Q: What is the target, and where does the binder sit on it?

A: It is a bacterial acyltransferase, possibly a single domain of one. The site centres on a short strand near its N-terminus, with flanking loops and a small helix. All structures and outcomes here are model predictions rather than experimental results.

Q: The target sequence is: MQIGRGTLLPKVEVTWPHQVSLGEECVLEPGIFFKFDGIHAPGPSIVVHDRVFLGAGCEFNVRRRVELGDDCLIASGCKFIDHDHGTARRDLPMRQQLEGAEAPILLGADVWLGVNVVVLKGVTIGPGAIVAAGAVVTKSVPEFEIWGGIPARKLGTRP

The starting 73-residue minibinder, our first parent sequence, is: GEIVYKVKLIPQDPEDKDVKILIIGGKEIEVDPKKEYIVSEEGLKKVVEWLKKNDYRMIIEQKEAEPNDEILN

A model of the two together, with the target as the first chain:
Amino acid sequence: MQIGRGTLLPKVEVTWPHQVSLGEECVLEPGIFFKFDGIHAPGPSIVVHDRVFLGAGCEFNVRRRVELGDDCLIASGCKFIDHDHGTARRDLPMRQQLEGAEAPILLGADVWLGVNVVVLKGVTIGPGAIVAAGAVVTKSVPEFEIWGGIPARKLGTRP
Amino acid sequence: GEIVYKVKLIPQDPEDKDVKILIIGGKEIEVDPKKEYIVSEEGLKKVVEWLKKNDYRMIIEQKEAEPNDEILN
């Protein structure tokens, strides 16, 4: 687990510490869960760059990669889920189908996520974008756009 | 005070009853999911290597060492 200069570690939960890289001058609130779902993968796969705010109770549920750019504001309760379970076999419980799709989640610099935002596999959120509280982001968000809802859709653009 | 880490080690499978051994501070410790351990930076490296071999999760917090802490290295 890499922790940059000026980043203090509050009470957090982690499955595999070497998969987590926290940049410099980050502010983390308690109750964050860094959950990587593999034991033999080289790291890091959960990458938080510099001056990122992570609110209480955020969860990274990662099999491939989640990356947050500099100066992101991630409000409390946000979830990042970069994978699915396999669903192709109806004769096997989905909890036993491990061949689901995986695709990275990438946030550019200066992204603001409101409380309880969910970001799903393969989403890129461009620099300066805003996602309103409670949204479920299933498609990539262009830079400087404001999105919200379930599923998230464009609401506007920053002035 | 010295910066140390308070850790709790919890099996990911709640039905895992196997006794797990952590070798730290020159000791063999039977890991108790209900117990908090105080580890140095050196001790934390050993816990991290242990986690690579065991299907556990860790609750971790930085703190300043207190005079009565049993610090595992």

How do they meet?

A: The binder's fifth strand pairs with the target: Met58, Ile60 and Gln62 form backbone hydrogen bonds with target Val14, Val12 and Leu9. Binder Arg57 makes a salt bridge with target Glu13. From the binder's first helix, Val48 and Leu51 rest against target Pro17, and Lys52 against target Trp16 and His18.

Q: The first step edits the binder with Q12Y. True or false: variant and parent bind about equally?

A: False; the variant is predicted to bind worse. In a binder loop, Gln12 only grazes target Thr15, while Tyr12 packs against it. That added contact does not explain the decline.

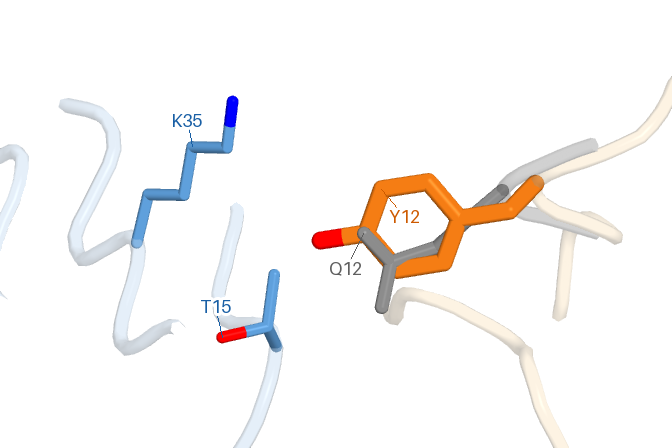
Q12Y near target Thr15 and Lys35, with the old side chain gray, the new one orange and target residues blue. Each close-up shows one of several predicted models, with close polar atoms joined by dashes; the text goes by what most predictions agree on, which may be fewer bonds.

Q: Which direction does binding move with R57A+E61D?

A: Sharply downward, in the prediction. Binder Arg57 touches target Glu13 and Thr15, and binder Glu61 lies against target Pro10 and Lys11. The variant cannot be placed reliably. Alanine cannot form the salt bridge and aspartate has less reach, so either edit may contribute.

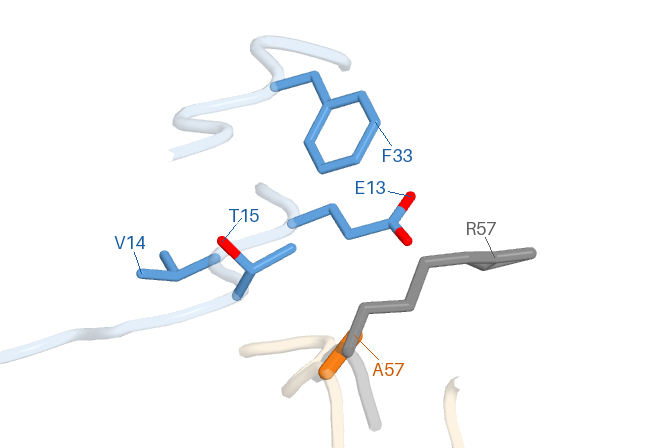
R57A with target Glu13, Val14, Thr15 and Phe33.

Q: Does L51Y+Q62F lose affinity?

A: Yes, a large loss is predicted, with no dependable binding arrangement. In the parent, Leu51 touches target Pro17, while Gln62 packs against target Leu9 and hydrogen-bonds to its backbone. Phenylalanine lacks glutamine's polar side chain, and either new ring might be too bulky.

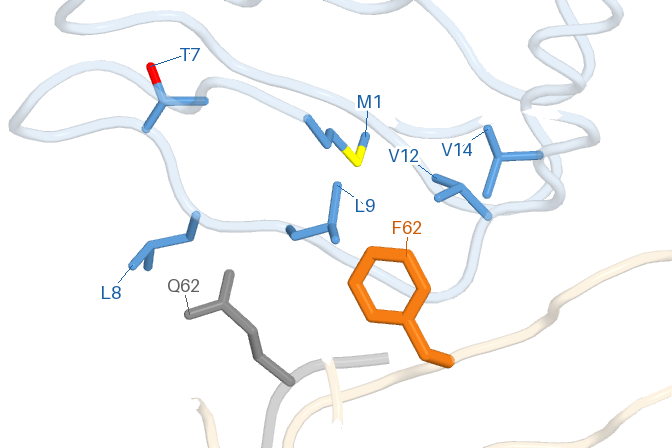
Q62F laid onto the parent's pose, with target Thr7, Leu8 and Leu9 among the residues drawn.

Q: Would Y56E+M58Y+I59F be a stronger or weaker candidate?

A: Much weaker, by prediction, and its position on the target is uncertain. In the parent, Tyr56 brushes target Thr15, Met58 meets target Pro17, and Ile59 lies across target Lys11 and Glu13. Two new rings and a charge may disturb the pairing strand, though their effects cannot be separated.

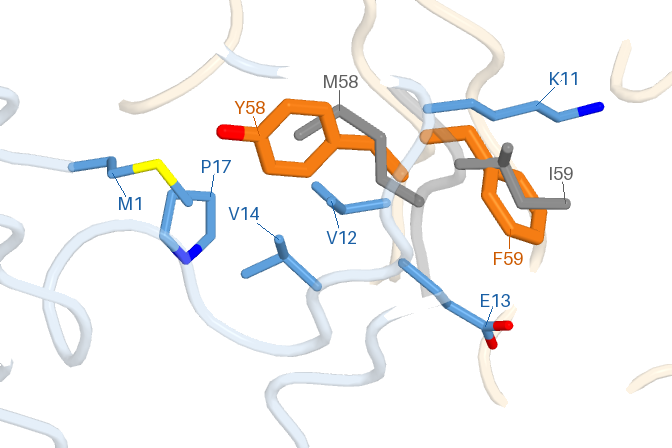
M58Y+I59F with target Met1, Lys11 through Val14, and Pro17.

Q: Suppose Q12I+K52E binds about as well as the parent sequence. True or false?

A: True, as modelled, and the parent stays. Binder Ile12 has no stable contact in place of glutamine's light touch on target Thr15. Binder Glu52 keeps lysine's contact with target His18 but loses Trp16. A positive charge at 52 therefore seems dispensable.

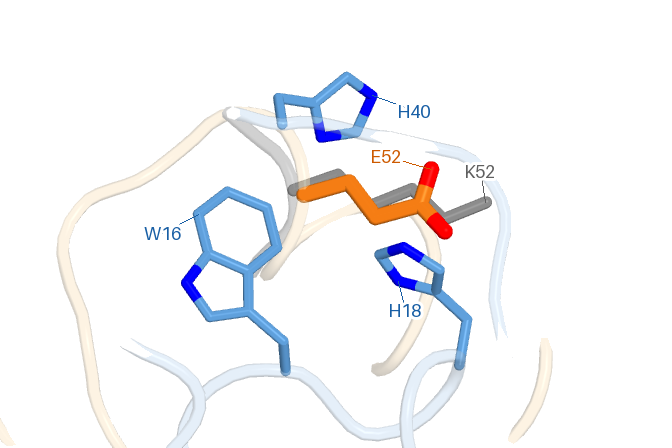
K52E with target Trp16, His18 and His40.

Q: Which way does binding go with K52Y+Y56L?

A: Strongly upward, in the model, and this becomes the parent sequence. Binder Tyr52 lies against target His18 and His40, where lysine met Trp16 and His18. Binder Leu56, like the tyrosine before it, hardly reaches target Thr15. Elsewhere, binder Gln12 gains a hydrogen bond to the target's Thr15 backbone and contact with Trp16, and binder Val48 reaches target His18, although binder Ile60 stops packing against target Val12. An aromatic ring plausibly suits the two histidines, but neither edit is tested alone.

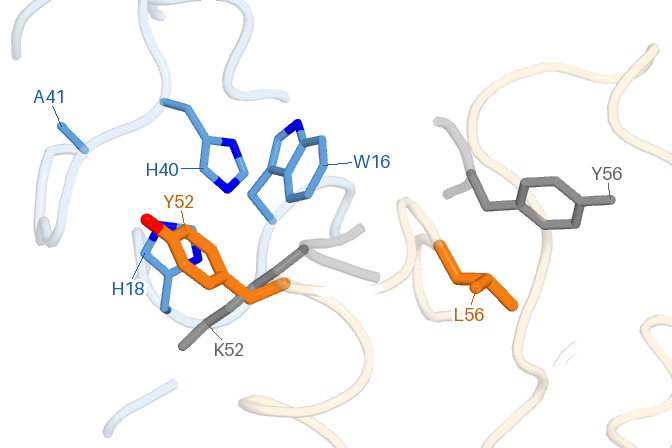
K52Y+Y56L with target Trp16, His18, His40 and Ala41.

Q: Does R57Q+E61D give up affinity?

A: Yes, predicted affinity falls. Binder Gln57 still touches target Thr15 but loses arginine's packing and salt bridge with Glu13. Binder Asp61 keeps target Pro10 and Lys11 and adds a hydrogen bond to the Lys11 backbone. The missing charge pair is thus the likelier cause, though not an isolated one.

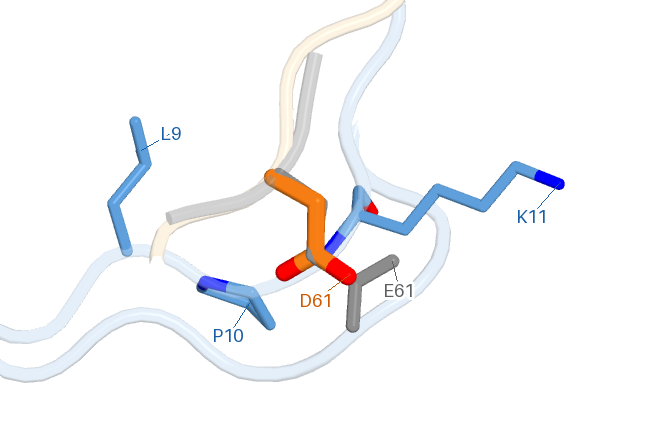
E61D with target Leu9, Pro10 and Lys11.

Q: Is L51A a stronger or weaker candidate?

A: Stronger, the prediction suggests, and it is carried forward. Binder Ala51 gives up leucine's contact with target Pro17, while binder Val48 and Ile60 gain target Met1. Binder Arg57 stops packing against target Glu13 but keeps the salt bridge. A smaller side chain may let the helix settle more favorably.

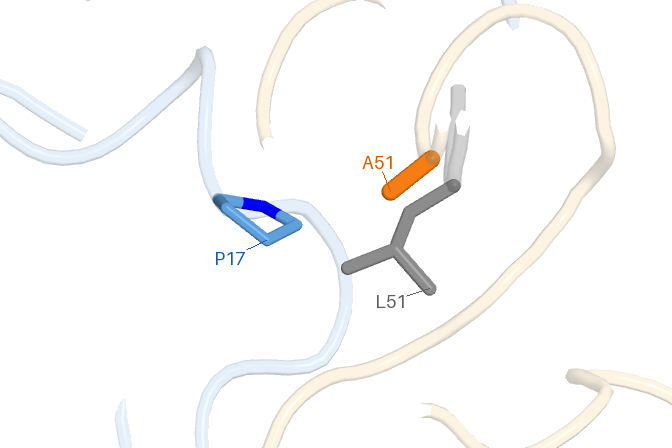
L51A with target Pro17.

Q: True or false: L44K+I60V+E61L and the parent bind about equally?

A: False; computed binding is far worse, and no trustworthy pose emerges. In the parent, Leu44 skims target Met1 and Ile3, Ile60 packs against target Met1 and Leu9, and Glu61 meets target Pro10 and Lys11. Adding a charge and shortening a side chain beside that hydrophobic patch could hurt, as could removing an acid near the lysine.

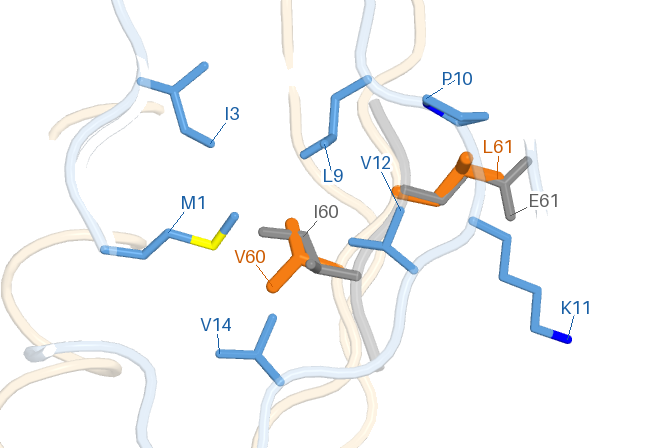
I60V+E61L laid onto the parent's pose, with target residues including Met1, Leu9, Pro10 and Lys11.

Q: Where does binding move with Q12H?

A: Nowhere; the prediction stays about flat, so the edit is not kept. Binder His12 retains glutamine's hydrogen bond to the target's Thr15 backbone and its contact with Trp16, and adds packing against Thr15. The two polar side chains appear to do the same job.

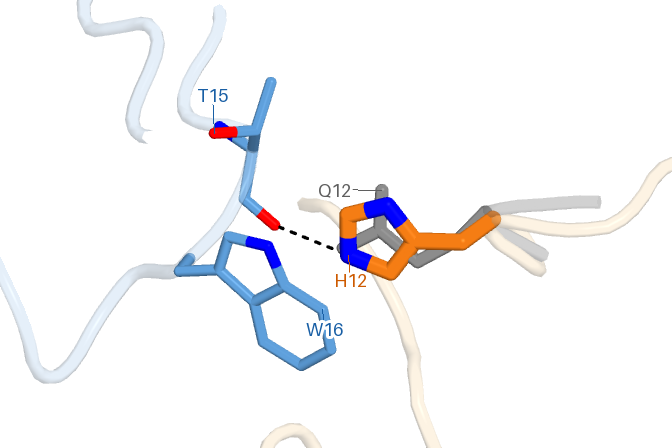
Q12H with target Thr15 and Trp16.

Q: Does D55N lose affinity?

A: No, modelled affinity is preserved, and the parent is unchanged. Aspartate and asparagine in this binder loop both lean on target Trp16, suggesting that the contact does not need a charge.

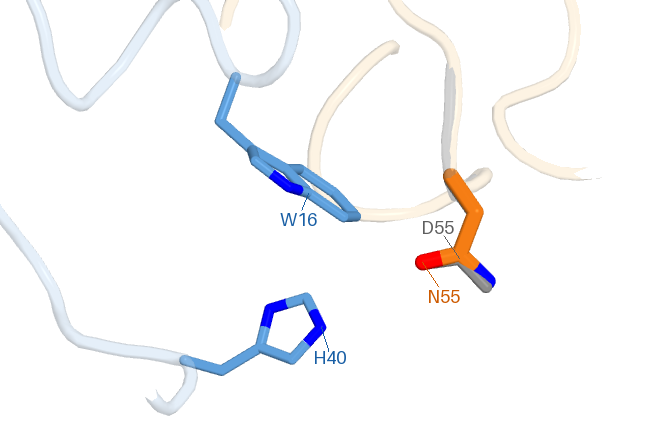
D55N with target Trp16 and His40.

Q: Would Q12H+K45D be stronger or weaker?

A: Neither; it is predicted to be equivalent and is not adopted. Binder His12 again holds target Thr15 and Trp16. On the binder helix, Lys45 has no lasting contact, and Asp45 only brushes target Met1 and Gln2. Binder Asp55 loses target Trp16 without evident net cost.

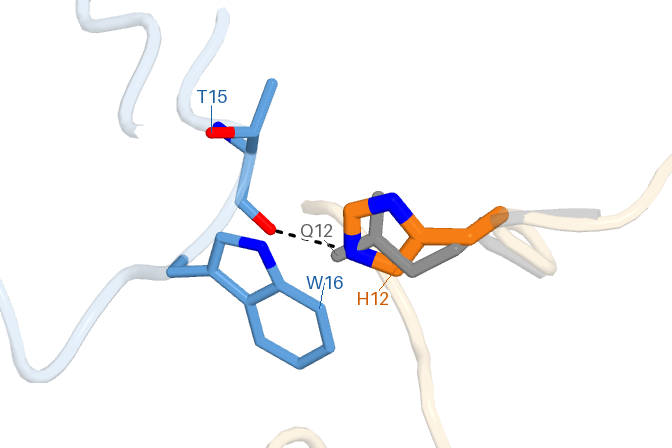
Q12H beside target Thr15 and Trp16.

Q: Take the claim that R57N+E61M binds about as well as the parent. True or false?

A: False; it is expected to bind far worse, and its placement is unreliable. Asparagine is short and neutral, so it cannot replace binder Arg57's salt bridge to target Glu13. Methionine removes the binder's acid beside target Pro10 and Lys11. Both changes may weaken the charge match.

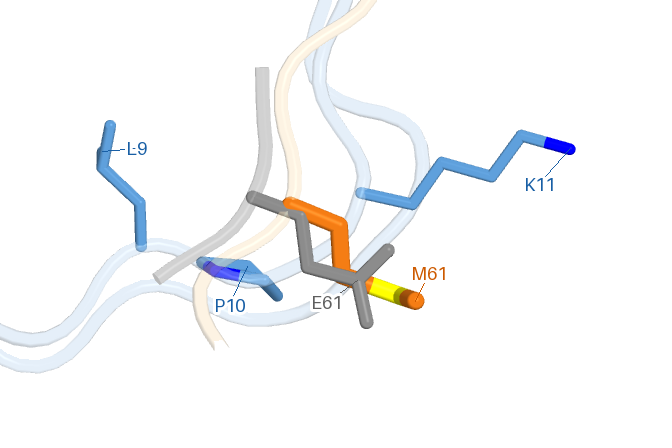
E61M with target Leu9, Pro10 and Lys11.

Q: Which direction does binding take with L56Y+R57Y+Q62A?

A: Steeply downward, as computed. Binder position 56 remains at the fringe. Binder Tyr57 touches target Glu13 and Thr15 without a salt bridge. Binder Ala62 keeps the backbone pairing and packing with target Leu9 and adds Leu8, but loses glutamine's side-chain hydrogen bond. Binder Tyr5, Tyr52 and Ile59 also lose contacts. Extra packing seems a poor substitute for those polar interactions.

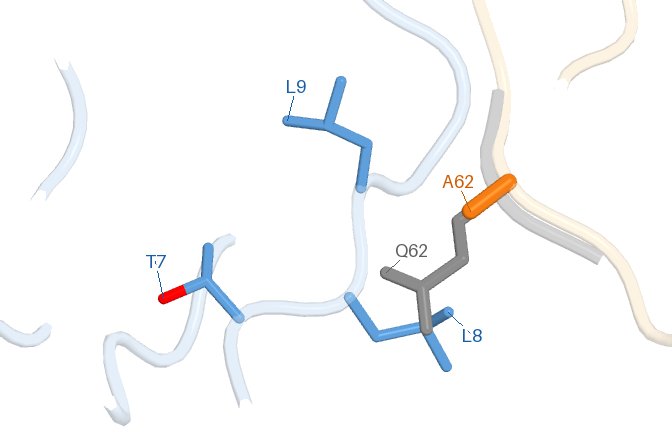
Q62A with target Thr7, Leu8 and Leu9.

Q: Does Q12H+W50F+L56Y lose affinity?

A: No, it gains predicted affinity and becomes the parent sequence. Binder His12 keeps the hydrogen bond to target Thr15 and adds packing there. Neither ring at binder position 50 steadily touches the target, and binder Tyr56 only grazes target Thr15, Trp16 and Pro17. Meanwhile, binder Ala51 reaches target Pro17, and binder Tyr52 trades target Trp16 for Ala41 and a backbone hydrogen bond with His40. The helix may sit differently. Q12H alone is neutral, so the other edits probably contribute.

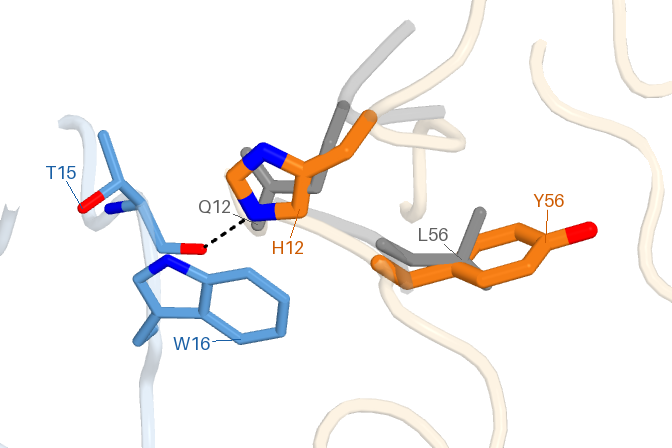
Q12H+L56Y with target Thr15 and Trp16.

Q: Would A51D+Y52F+I59M make a stronger or weaker candidate?

A: Far weaker, according to the model, so the parent stays. Binder Asp51 puts a charge where alanine meets the nonpolar target Pro17. Binder Phe52 keeps target His18 and His40 but loses the hydrogen bond and Ala41. Binder Met59 keeps target Lys11 and adds Glu13. The new charge and the missing hydroxyl are both plausible causes.

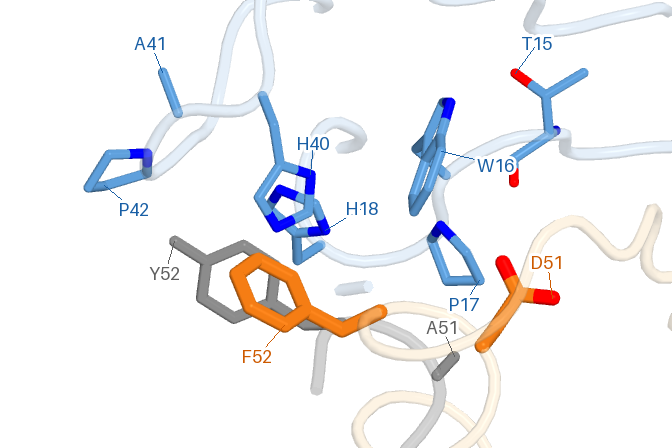
A51D+Y52F with target residues including Pro17, His18, His40 and Ala41.

Q: Which design ranks best overall?

A: The one carrying Q12H+W50F+L51A+K52Y, with position 56 back at its original tyrosine. It is predicted to bind far better than the start, with a confidently modelled interface.

Its sequence is: GEIVYKVKLIPHDPEDKDVKILIIGGKEIEVDPKKEYIVSEEGLKKVVEFAYKNDYRMIIEQKEAEPNDEILN

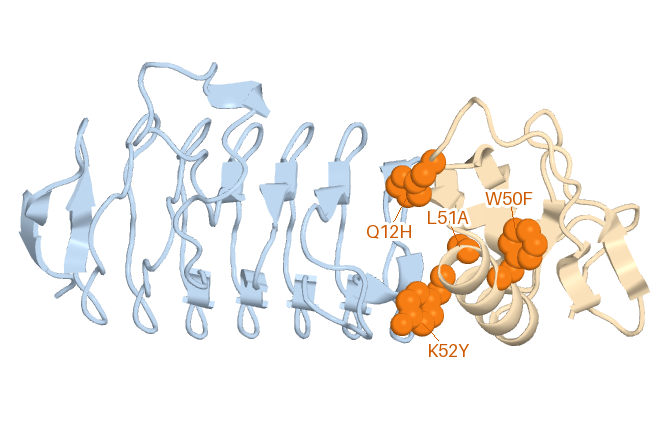
The final complex, with the target pale blue, the binder pale orange and side chains that differ from the start as orange spheres.

Q: What does this target want from a binder?

A: The predictions favor a binder strand whose residues 58, 60 and 62 pair with the backbone of target Val14, Val12 and Leu9. Along it, they favor hydrophobic Met58 and Ile60 against target Met1, Leu9 and Pro17, Gln62 for its side-chain hydrogen bond, and Arg57 opposite target Glu13. Every variant replacing that arginine fares worse, although each carries other edits too.

On the binder helix, they favor nonpolar Val48 and a small Ala51 near target Pro17, with Tyr52 beside target His18, His40 and Ala41. At binder position 12, either glutamine or histidine can hydrogen-bond to the target's Thr15 backbone, and binder positions 45 and 55 appear tolerant.

On evidence drawn mostly from combined edits, the predictions argue against stripping the strand of its charged and polar side chains, crowding it with new rings between 57 and 62, or putting bulk or charge at 51.